Mutating a nanobody against holo-[acyl-carrier-protein] synthase

The target is holo-[acyl-carrier-protein] synthase from Salmonella enteritidis PT4, the enzyme that attaches a phosphopantetheine arm to acyl carrier protein. The site, formed mostly by helices and a loop, mixes hydrophobic side chains with many arginines and a few acidic residues.

Target sequence: MAILGLGTDIVEIARIEAVISRSGERLARRVLSDNEWAIWETHQQPVRFLAKRFAVKEAAAKAFGTGIRNGLAFNQFEVFNDELGKPRLRLWGEALTLAEKLGVAHMHVTLADERHYACATVILES

Starting nanobody: EVQLVESGGGVVQPGGSLRLSCAASGFTISDYYMYWYRQAAGIERELIASINLFGSTFYVDSVKGRFTISRDNSENTMYLQMNSLRAEDTGLYYCAAEDLLSPNDDEYTDYWGQGTLVTVSS

The predicted pose of the binder on its target:
Amino acid sequence: MAILGLGTDIVEIARIEAVISRSGERLARRVLSDNEWAIWETHQQPVRFLAKRFAVKEAAAKAFGTGIRNGLAFNQFEVFNDELGKPRLRLWGEALTLAEKLGVAHMHVTLADERHYACATVILES
Amino acid sequence: EVQLVESGGGVVQPGGSLRLSCAASGFTISDYYMYWYRQAAGIERELIASINLFGSTFYVDSVKGRFTISRDNSENTMYLQMNSLRAEDTGLYYCAAEDLLSPNDDEYTDYWGQGTLVTVSS
Repeated sequence: MAILGLGTDIVEIARIEAVISRSGERLARRVLSDNEWAIWETHQQPVRFLAKRFAVKEAAAKAFGTGIRNGLAFNQFEVFNDELGKPRLRLWGEALTLAEKLGVAHMHVTLADERHYACATVILES
Repeated sequence: EVQLVESGGGVVQPGGSLRLSCAASGFTISDYYMYWYRQAAGIERELIASINLFGSTFYVDSVKGRFTISRDNSENTMYLQMNSLRAEDTGLYYCAAEDLLSPNDDEYTDYWGQGTLVTVSS
């Protein structure tokens, strides 16, 4: 087993809030999977929820070494919590195809936030 | 109406530095994902760096530590500072912009500049 990629991203929550205030739901539509959207619609802290998902997905794109480009889109990445409450990634579409091509067998996600920032790290492992 | 105009390319010796500019008109760069691409002769255009609308940056391994992407929202201009240039950095450098916040659900196409030539030769 080898580490195939590592990425981290930090998002200022106030900047997410500013985008929502001027563009409404457009950022959420672009960033969230259908399953994540369903949670977001009734979430008690929707700005923080979106910031955390954005940070994870940016970190994932950095770990792949591609950025969000060349057929990759944010909604091809889905963040969910497993039975122990640990964040995990599920991939669809072009993101899944890329992970398979690279031989990714395991994906590790960690996520932290405080009053002003959300931070995420993603490791891809063979 | 939308334009991206690159400048700052030129001929430089190995180990030298150049600063590229990408001046945008017709939109506000602070709302966009901004990219630098490079195209060497006979090779497909490759992404080398990006900066998202929140200021987070990404670099491919071949330029990491040597190149720095930045933007000046007051000048509506993105920059690429290129240090420790190598012969393999020779190519056409393009800036590109993607409208993540487009009001239309359909993805709009990327905006591209026409490119600026960087030649690293001894």

None of these binders has been made or assayed, so every structure and binding effect is a prediction. Numbering is sequential along each chain and follows no antibody scheme. All mutations are in the binder, and each mutant is built from and compared with the working design, the best so far.

The first mutant has phenylalanine in place of Tyr33 in CDR1, with lysine in place of Phe54 and glutamine in place of Phe58 in CDR2. It is predicted to bind far worse. Originally, Tyr33 hydrogen-bonds to target Glu58, binder Phe54 lies against target Arg15, Ile16, Val19 and Phe54, and Phe58 covers target Lys62 and the loop from Gly65 to Gly67. The mutant cannot be placed reliably, and the blame cannot be assigned to one mutation.

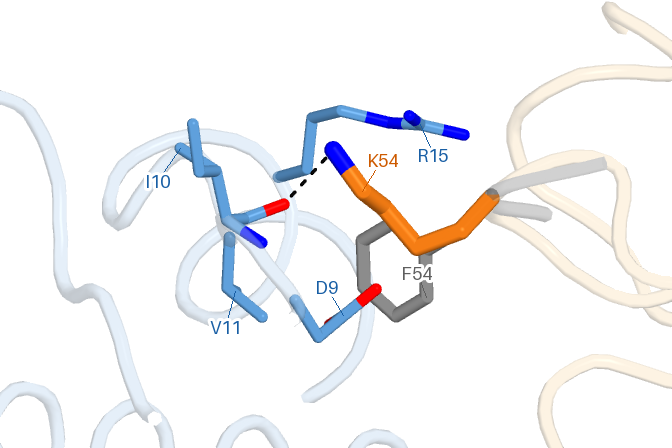
Lysine (orange) in place of binder Phe54 (gray), with target Asp9, Ile10, Val11 and Arg15 (blue), the old binder overlaid on the new pose. Throughout, dashed lines are the polar contacts of just the one model drawn; a bond that most other predictions lack is treated as absent in the text.

With aspartate in place of Leu100 in CDR3, predicted binding is far weaker. The leucine rests against target Leu27, Arg30 and Phe74, and its backbone hydrogen-bonds to Arg30. No dependable arrangement emerges for the mutant. Despite the nearby arginine, this spot is probably too hydrophobic for a carboxylate, which is costly to strip of water.

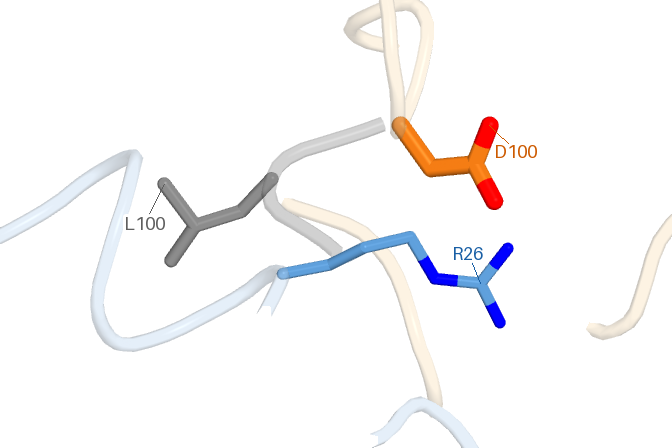
Aspartate in place of Leu100, with target Arg26, the old binder overlaid on the new pose.

Tryptophan in place of Pro103 in CDR3 is predicted to be damaging. The proline only grazes target Arg26, whereas the tryptophan lies against target Arg30 and bonds to it through the backbone. Although other polar contacts appear, binder Tyr35 loses its hydrogen bond to target Ile68, and Leu100 loses its packing on target Arg30 and Phe74. The large ring may gain its contacts at the expense of better ones.

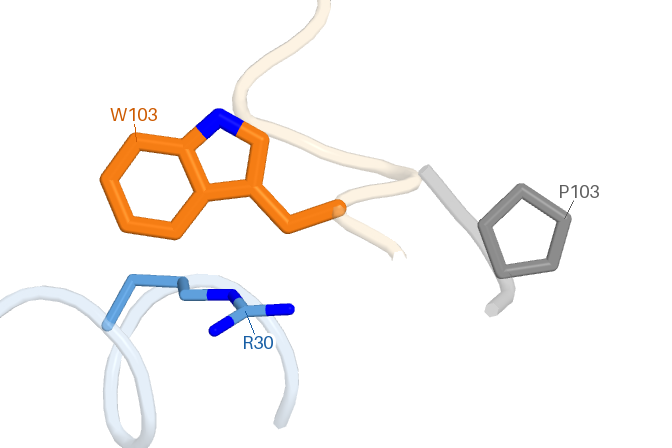
Tryptophan in place of Pro103, with target Arg30, the old binder overlaid on the new pose.

With valine in place of binder Phe54, the modelled interface deteriorates. Valine keeps the backbone hydrogen bond to target Arg15 and still touches target Arg15 and Phe54, but it no longer reaches Ile16 or Val19. Hydrophobic character alone seems insufficient, and the side chain probably needs the size to span this patch.

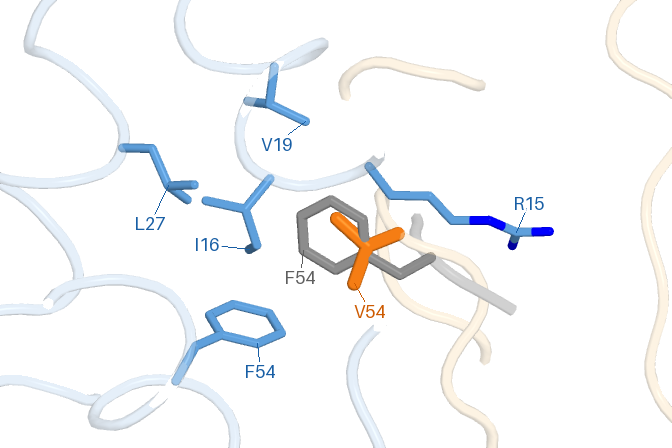
Valine in place of binder Phe54, with target Arg15, Ile16, Val19, Leu27 and Phe54.

Glutamine in place of Phe58, now alone, makes the nanobody less likely to bind, by the model. Glutamine retains contact with target Lys62 but gives up Gly65, Thr66 and Gly67, and the salt bridge from binder Glu98 to target Arg69 also goes. Glycines leave a loop's backbone exposed, and a flat ring probably covers it better than a flexible polar chain.

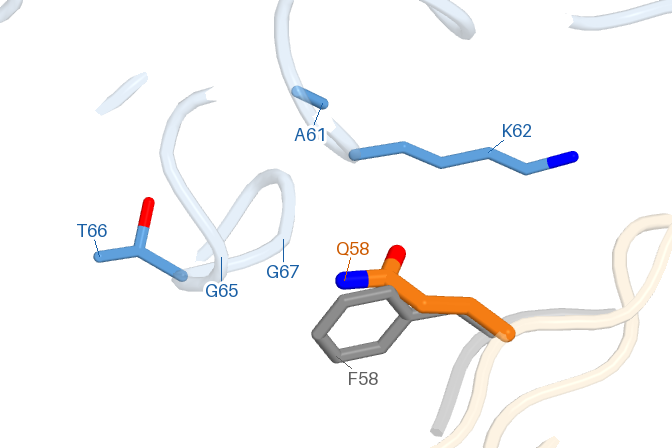
Glutamine in place of Phe58, with target Lys62, Gly65, Thr66 and Gly67.

Asparagine in place of Ser102 in CDR3 is predicted to be tolerated, with no clear change. The serine only skims target Arg26 and Arg30, while the asparagine makes a backbone hydrogen bond to Arg30. Elsewhere, binder Asp105 gains a salt bridge to that arginine and binder Phe54 loses its bond to target Arg15. Gains and losses appear to cancel, and the mutation is not kept.

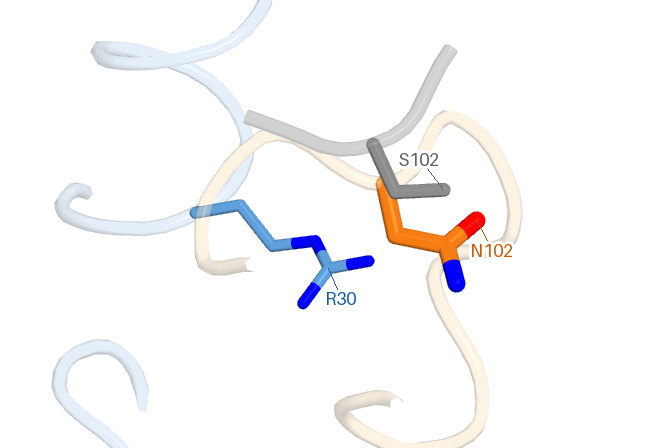
Asparagine in place of Ser102, with target Arg30.

The next mutant puts tyrosine in place of each of Asn52, Ser56 and Ser102, and predicted binding is far weaker. In the working design's CDR2, Asn52 hydrogen-bonds to target Glu58, and Ser56 to target Asp9 and Lys62. Bulky rings may not fit where these small residues sit, but the mutant's placement is uncertain and the effects cannot be separated.

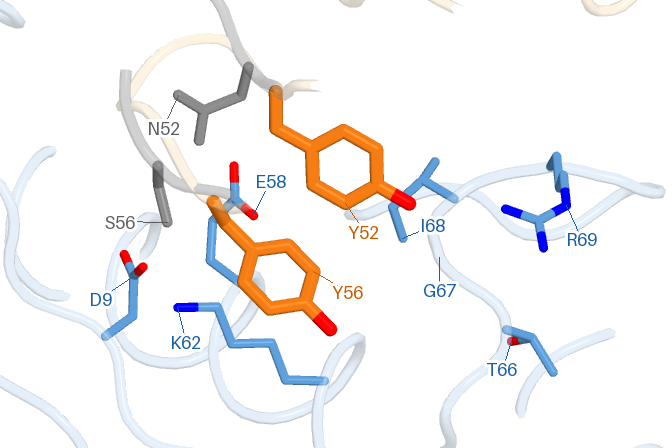
Tyrosines in place of Asn52 and Ser56, with target Asp9, Glu58, Lys62 and Thr66 to Arg69.

Phenylalanine in place of Tyr33, glutamine in place of Phe58 and isoleucine in place of Leu101 are together predicted to be severely damaging. No trustworthy complex results. The glutamine is already unfavorable alone. The further decline could reflect the loss of Tyr33's hydrogen bond to target Glu58, a poorer fit where Leu101 meets target Val19 and Leu27, or both.

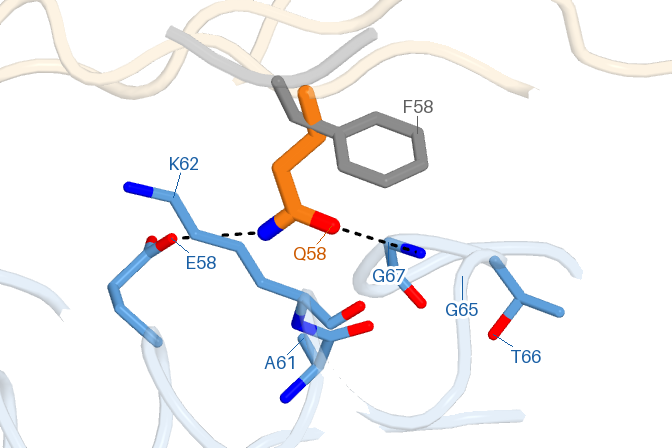
Glutamine in place of Phe58, with target Glu58, Ala61, Lys62 and Gly65 to Gly67.

With lysine in place of binder Phe54 as its only mutation, the nanobody is predicted to bind far worse. It has no well-defined position on the target, so this mutation suffices for a decline like the first mutant's. Lysine removes the ring from target Ile16 and Val19 and would bring a positive charge near Arg15, which may be why it costs more than valine.

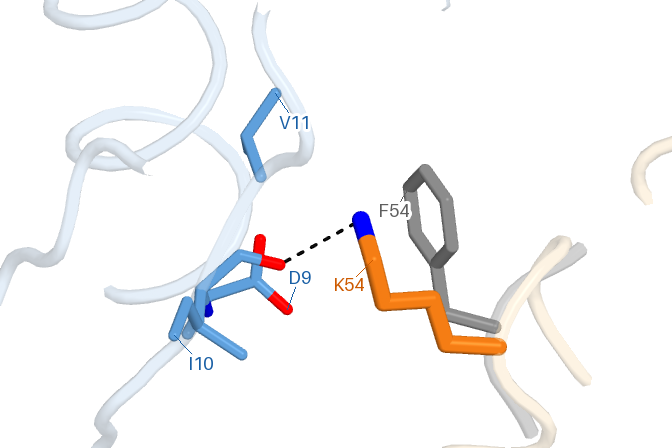
Lysine in place of binder Phe54, with target Asp9, Ile10 and Val11, the old binder overlaid on the new pose.

Serine in place of Asn52, arginine in place of Phe54 and glutamate in place of Asp99 give a mutant far less likely to bind, by the model. Asp99 in CDR3 hardly meets target Arg30, whereas the other two positions engage target Glu58 and the hydrophobic patch. The new contacts are too uncertain to read. By analogy with lysine, the arginine is a plausible cause, though it is not tried alone.

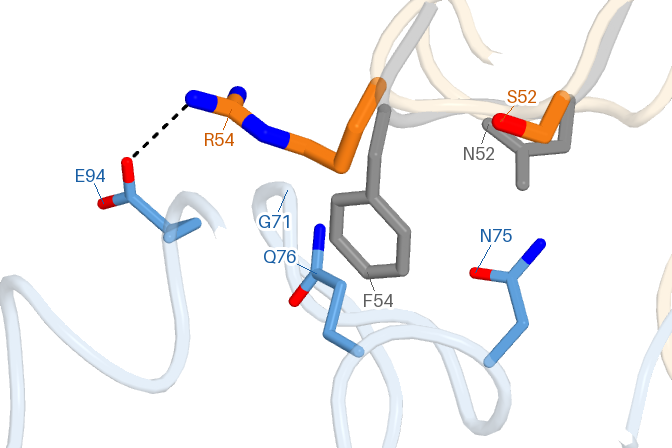
Arginine in place of binder Phe54 and serine in place of Asn52, with target Gly71, Asn75, Gln76 and Glu94, the old binder overlaid on the new pose.

With proline in place of Glu107 in CDR3, the modelled interface improves. The glutamate only brushes target Arg30, and the proline has no consistent contact with the target. A backbone hydrogen bond to Arg30 shifts from binder Asn104 to Asp99. These contacts do not explain the gain, though proline may stiffen the loop in a useful shape. This mutant becomes the working design.

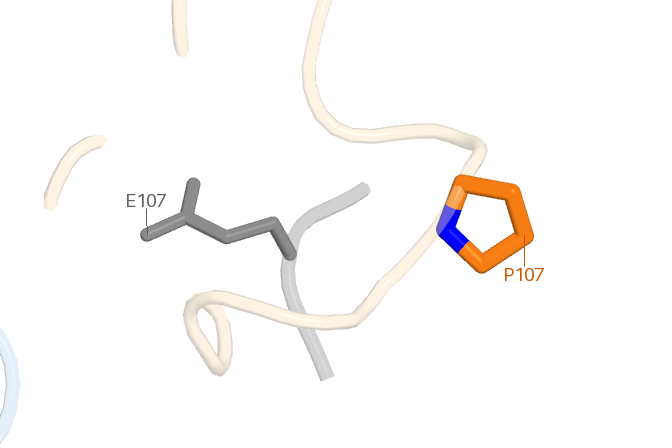
Proline in place of Glu107, the old binder overlaid on the new pose, with no target residue near enough to draw.

Arginine in place of Glu98, isoleucine in place of Leu100 and aspartate in place of Asn104, all in CDR3, make predicted binding slightly stronger. Position 98 trades salt bridges with target Arg30 and Arg69 for a hydrogen bond to the backbone of Arg69. Ile100 keeps only target Phe74 among the leucine's packing partners, and position 104 goes from lying against Arg30 to bonding with it through the backbone. With so much lost, the contacts offer no clear explanation, and no single mutation earns the credit. All three enter the working design.

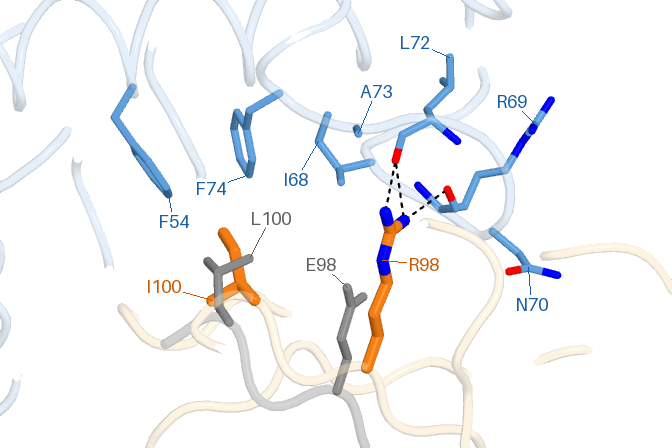
Isoleucine in place of Leu100 and arginine in place of Glu98, with target Phe54, Ile68, Arg69, Asn70 and Phe74.

With tyrosine in place of Leu101 in CDR3, the modelled interface deteriorates sharply. Like the leucine, the tyrosine touches target Val19, Arg26 and Leu27, and it adds backbone hydrogen bonds to Arg26 and Arg30. Binder Phe58 loses contact with target Lys62, but that hardly accounts for so large a drop. The ring may fit poorly here, and more contacts need not mean a better design.

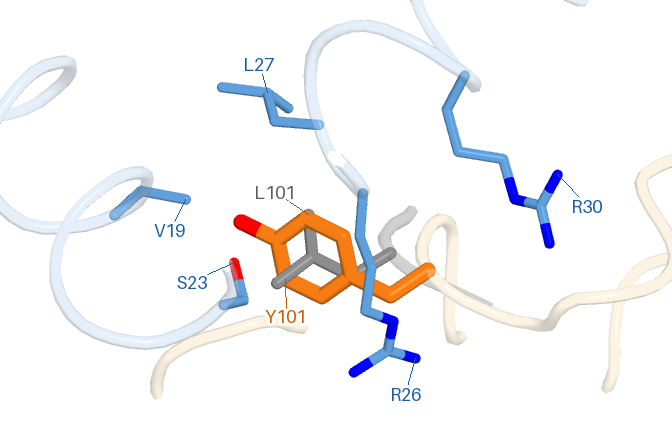
Tyrosine in place of Leu101, with target Val19, Ser23, Arg26, Leu27 and Arg30.

Leucine in place of Arg98 is predicted to be advantageous. The hydrogen bond to the backbone of target Arg69 gives way to packing against Arg69 and Asn70, and binder Tyr108 gains hydrogen bonds to target Asn70 and the backbone of Phe74. Leucine probably suits the nonpolar stem of Arg69 while removing a positive charge from an already positive neighborhood. The working design takes on this mutation.

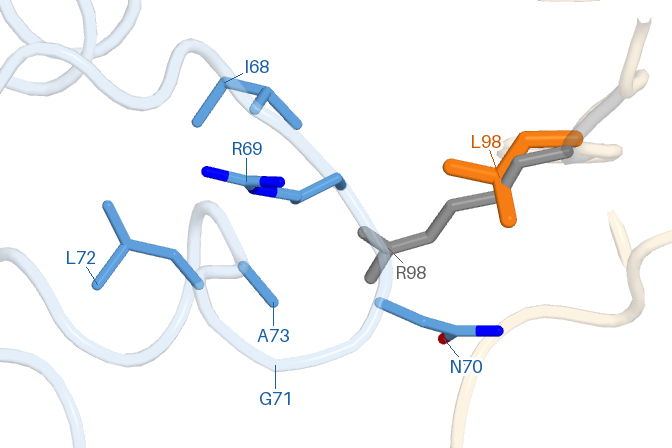
Leucine in place of Arg98, with the target loop from Ile68 to Ala73.

Glutamate in place of Asp110 in CDR3 leaves predicted binding about the same. Either acid hydrogen-bonds to target Asn70, which suggests that the contact can accommodate the extra methylene group. The working design keeps its aspartate.

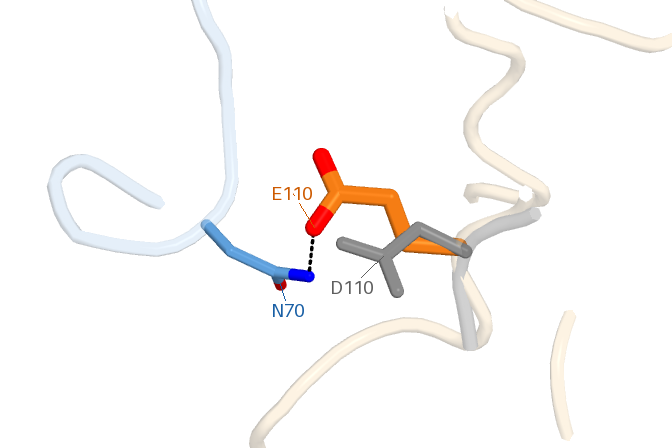
Glutamate in place of Asp110, with target Asn70.

A mutant with lysine in place of Asp31 in CDR1 is predicted to bind worse. The aspartate forms a salt bridge with target Arg22. Lysine still touches that arginine but sets like charges side by side, and binder Tyr33 and Leu101 each lose some packing. Turning attraction into repulsion is the likely cause.

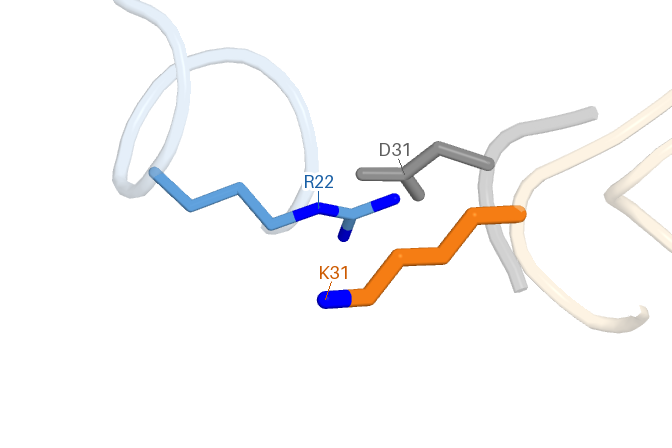
Lysine in place of Asp31, with target Arg22.

With isoleucine in place of Tyr108 in CDR3, predicted binding is slightly weaker. The tyrosine lies across target Arg30, Asn70 and Ala73 and hydrogen-bonds to Asn70 and the backbone of Phe74. Isoleucine keeps only the contact with Arg30. New packing by binder Tyr33, Tyr35 and Ile100 may soften the loss.

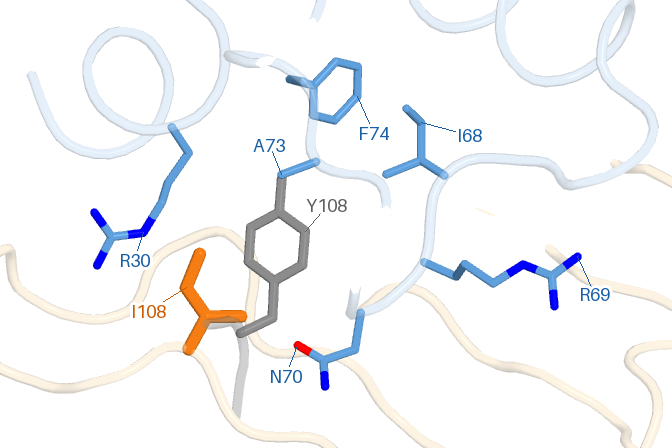
Isoleucine in place of Tyr108, with target Arg30, Asn70, Ala73 and Phe74.

Lysine in place of binder Phe54, this time in the working design with its altered CDR3, is predicted to be severely damaging. The ring's packing against target Arg15, Ile16, Val19 and Phe54 gives way to a complex that cannot be modelled with confidence. The CDR3 mutations apparently do not relieve the dependence on this patch.

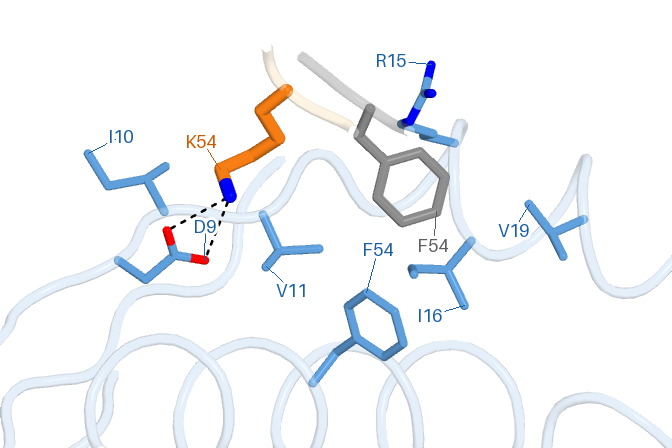
Lysine in place of binder Phe54, with target Asp9, Arg15, Ile16, Val19 and Phe54.

The best design overall has leucine in place of Glu98, isoleucine in place of Leu100, aspartate in place of Asn104 and proline in place of Glu107. It is predicted to bind far better than the starting nanobody, and its interface is modelled with confidence.

Final sequence: EVQLVESGGGVVQPGGSLRLSCAASGFTISDYYMYWYRQAAGIERELIASINLFGSTFYVDSVKGRFTISRDNSENTMYLQMNSLRAEDTGLYYCAALDILSPDDDPYTDYWGQGTLVTVSS

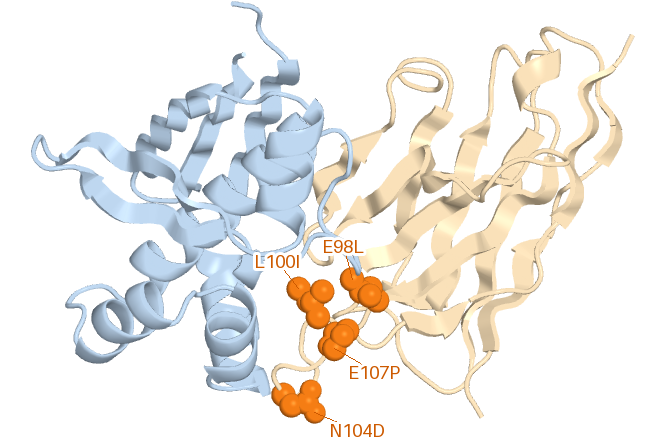
The whole final complex, with the target in pale blue, the binder in pale orange and the side chains that differ from the start as orange spheres.

Against this target, the predictions favor aromatic rings at binder positions 54 and 58, one spanning the patch around target Ile16 and Val19 and the other covering Lys62 and the glycine-rich loop. They favor an acid at position 31, facing target Arg22. Tyr33, Asn52 and Ser56 supply hydrogen bonds to target Glu58, Asp9 and Lys62 and seem worth keeping, although they are mutated only in combinations.

In CDR3, the predictions favor leucine at 98 against target Arg69 and Asn70, an aliphatic residue at 100, leucine at 101, proline at 107 and, more mildly, tyrosine at 108. Either acid serves at 110, and serine or asparagine at 102. They disfavor lysine at 31 or 54, valine at 54, glutamine at 58, aspartate at 100, and large rings at 101 or 103. Although the site is rich in arginine, several positions facing those arginines appear better served by a well-fitting nonpolar side chain than by an opposite charge.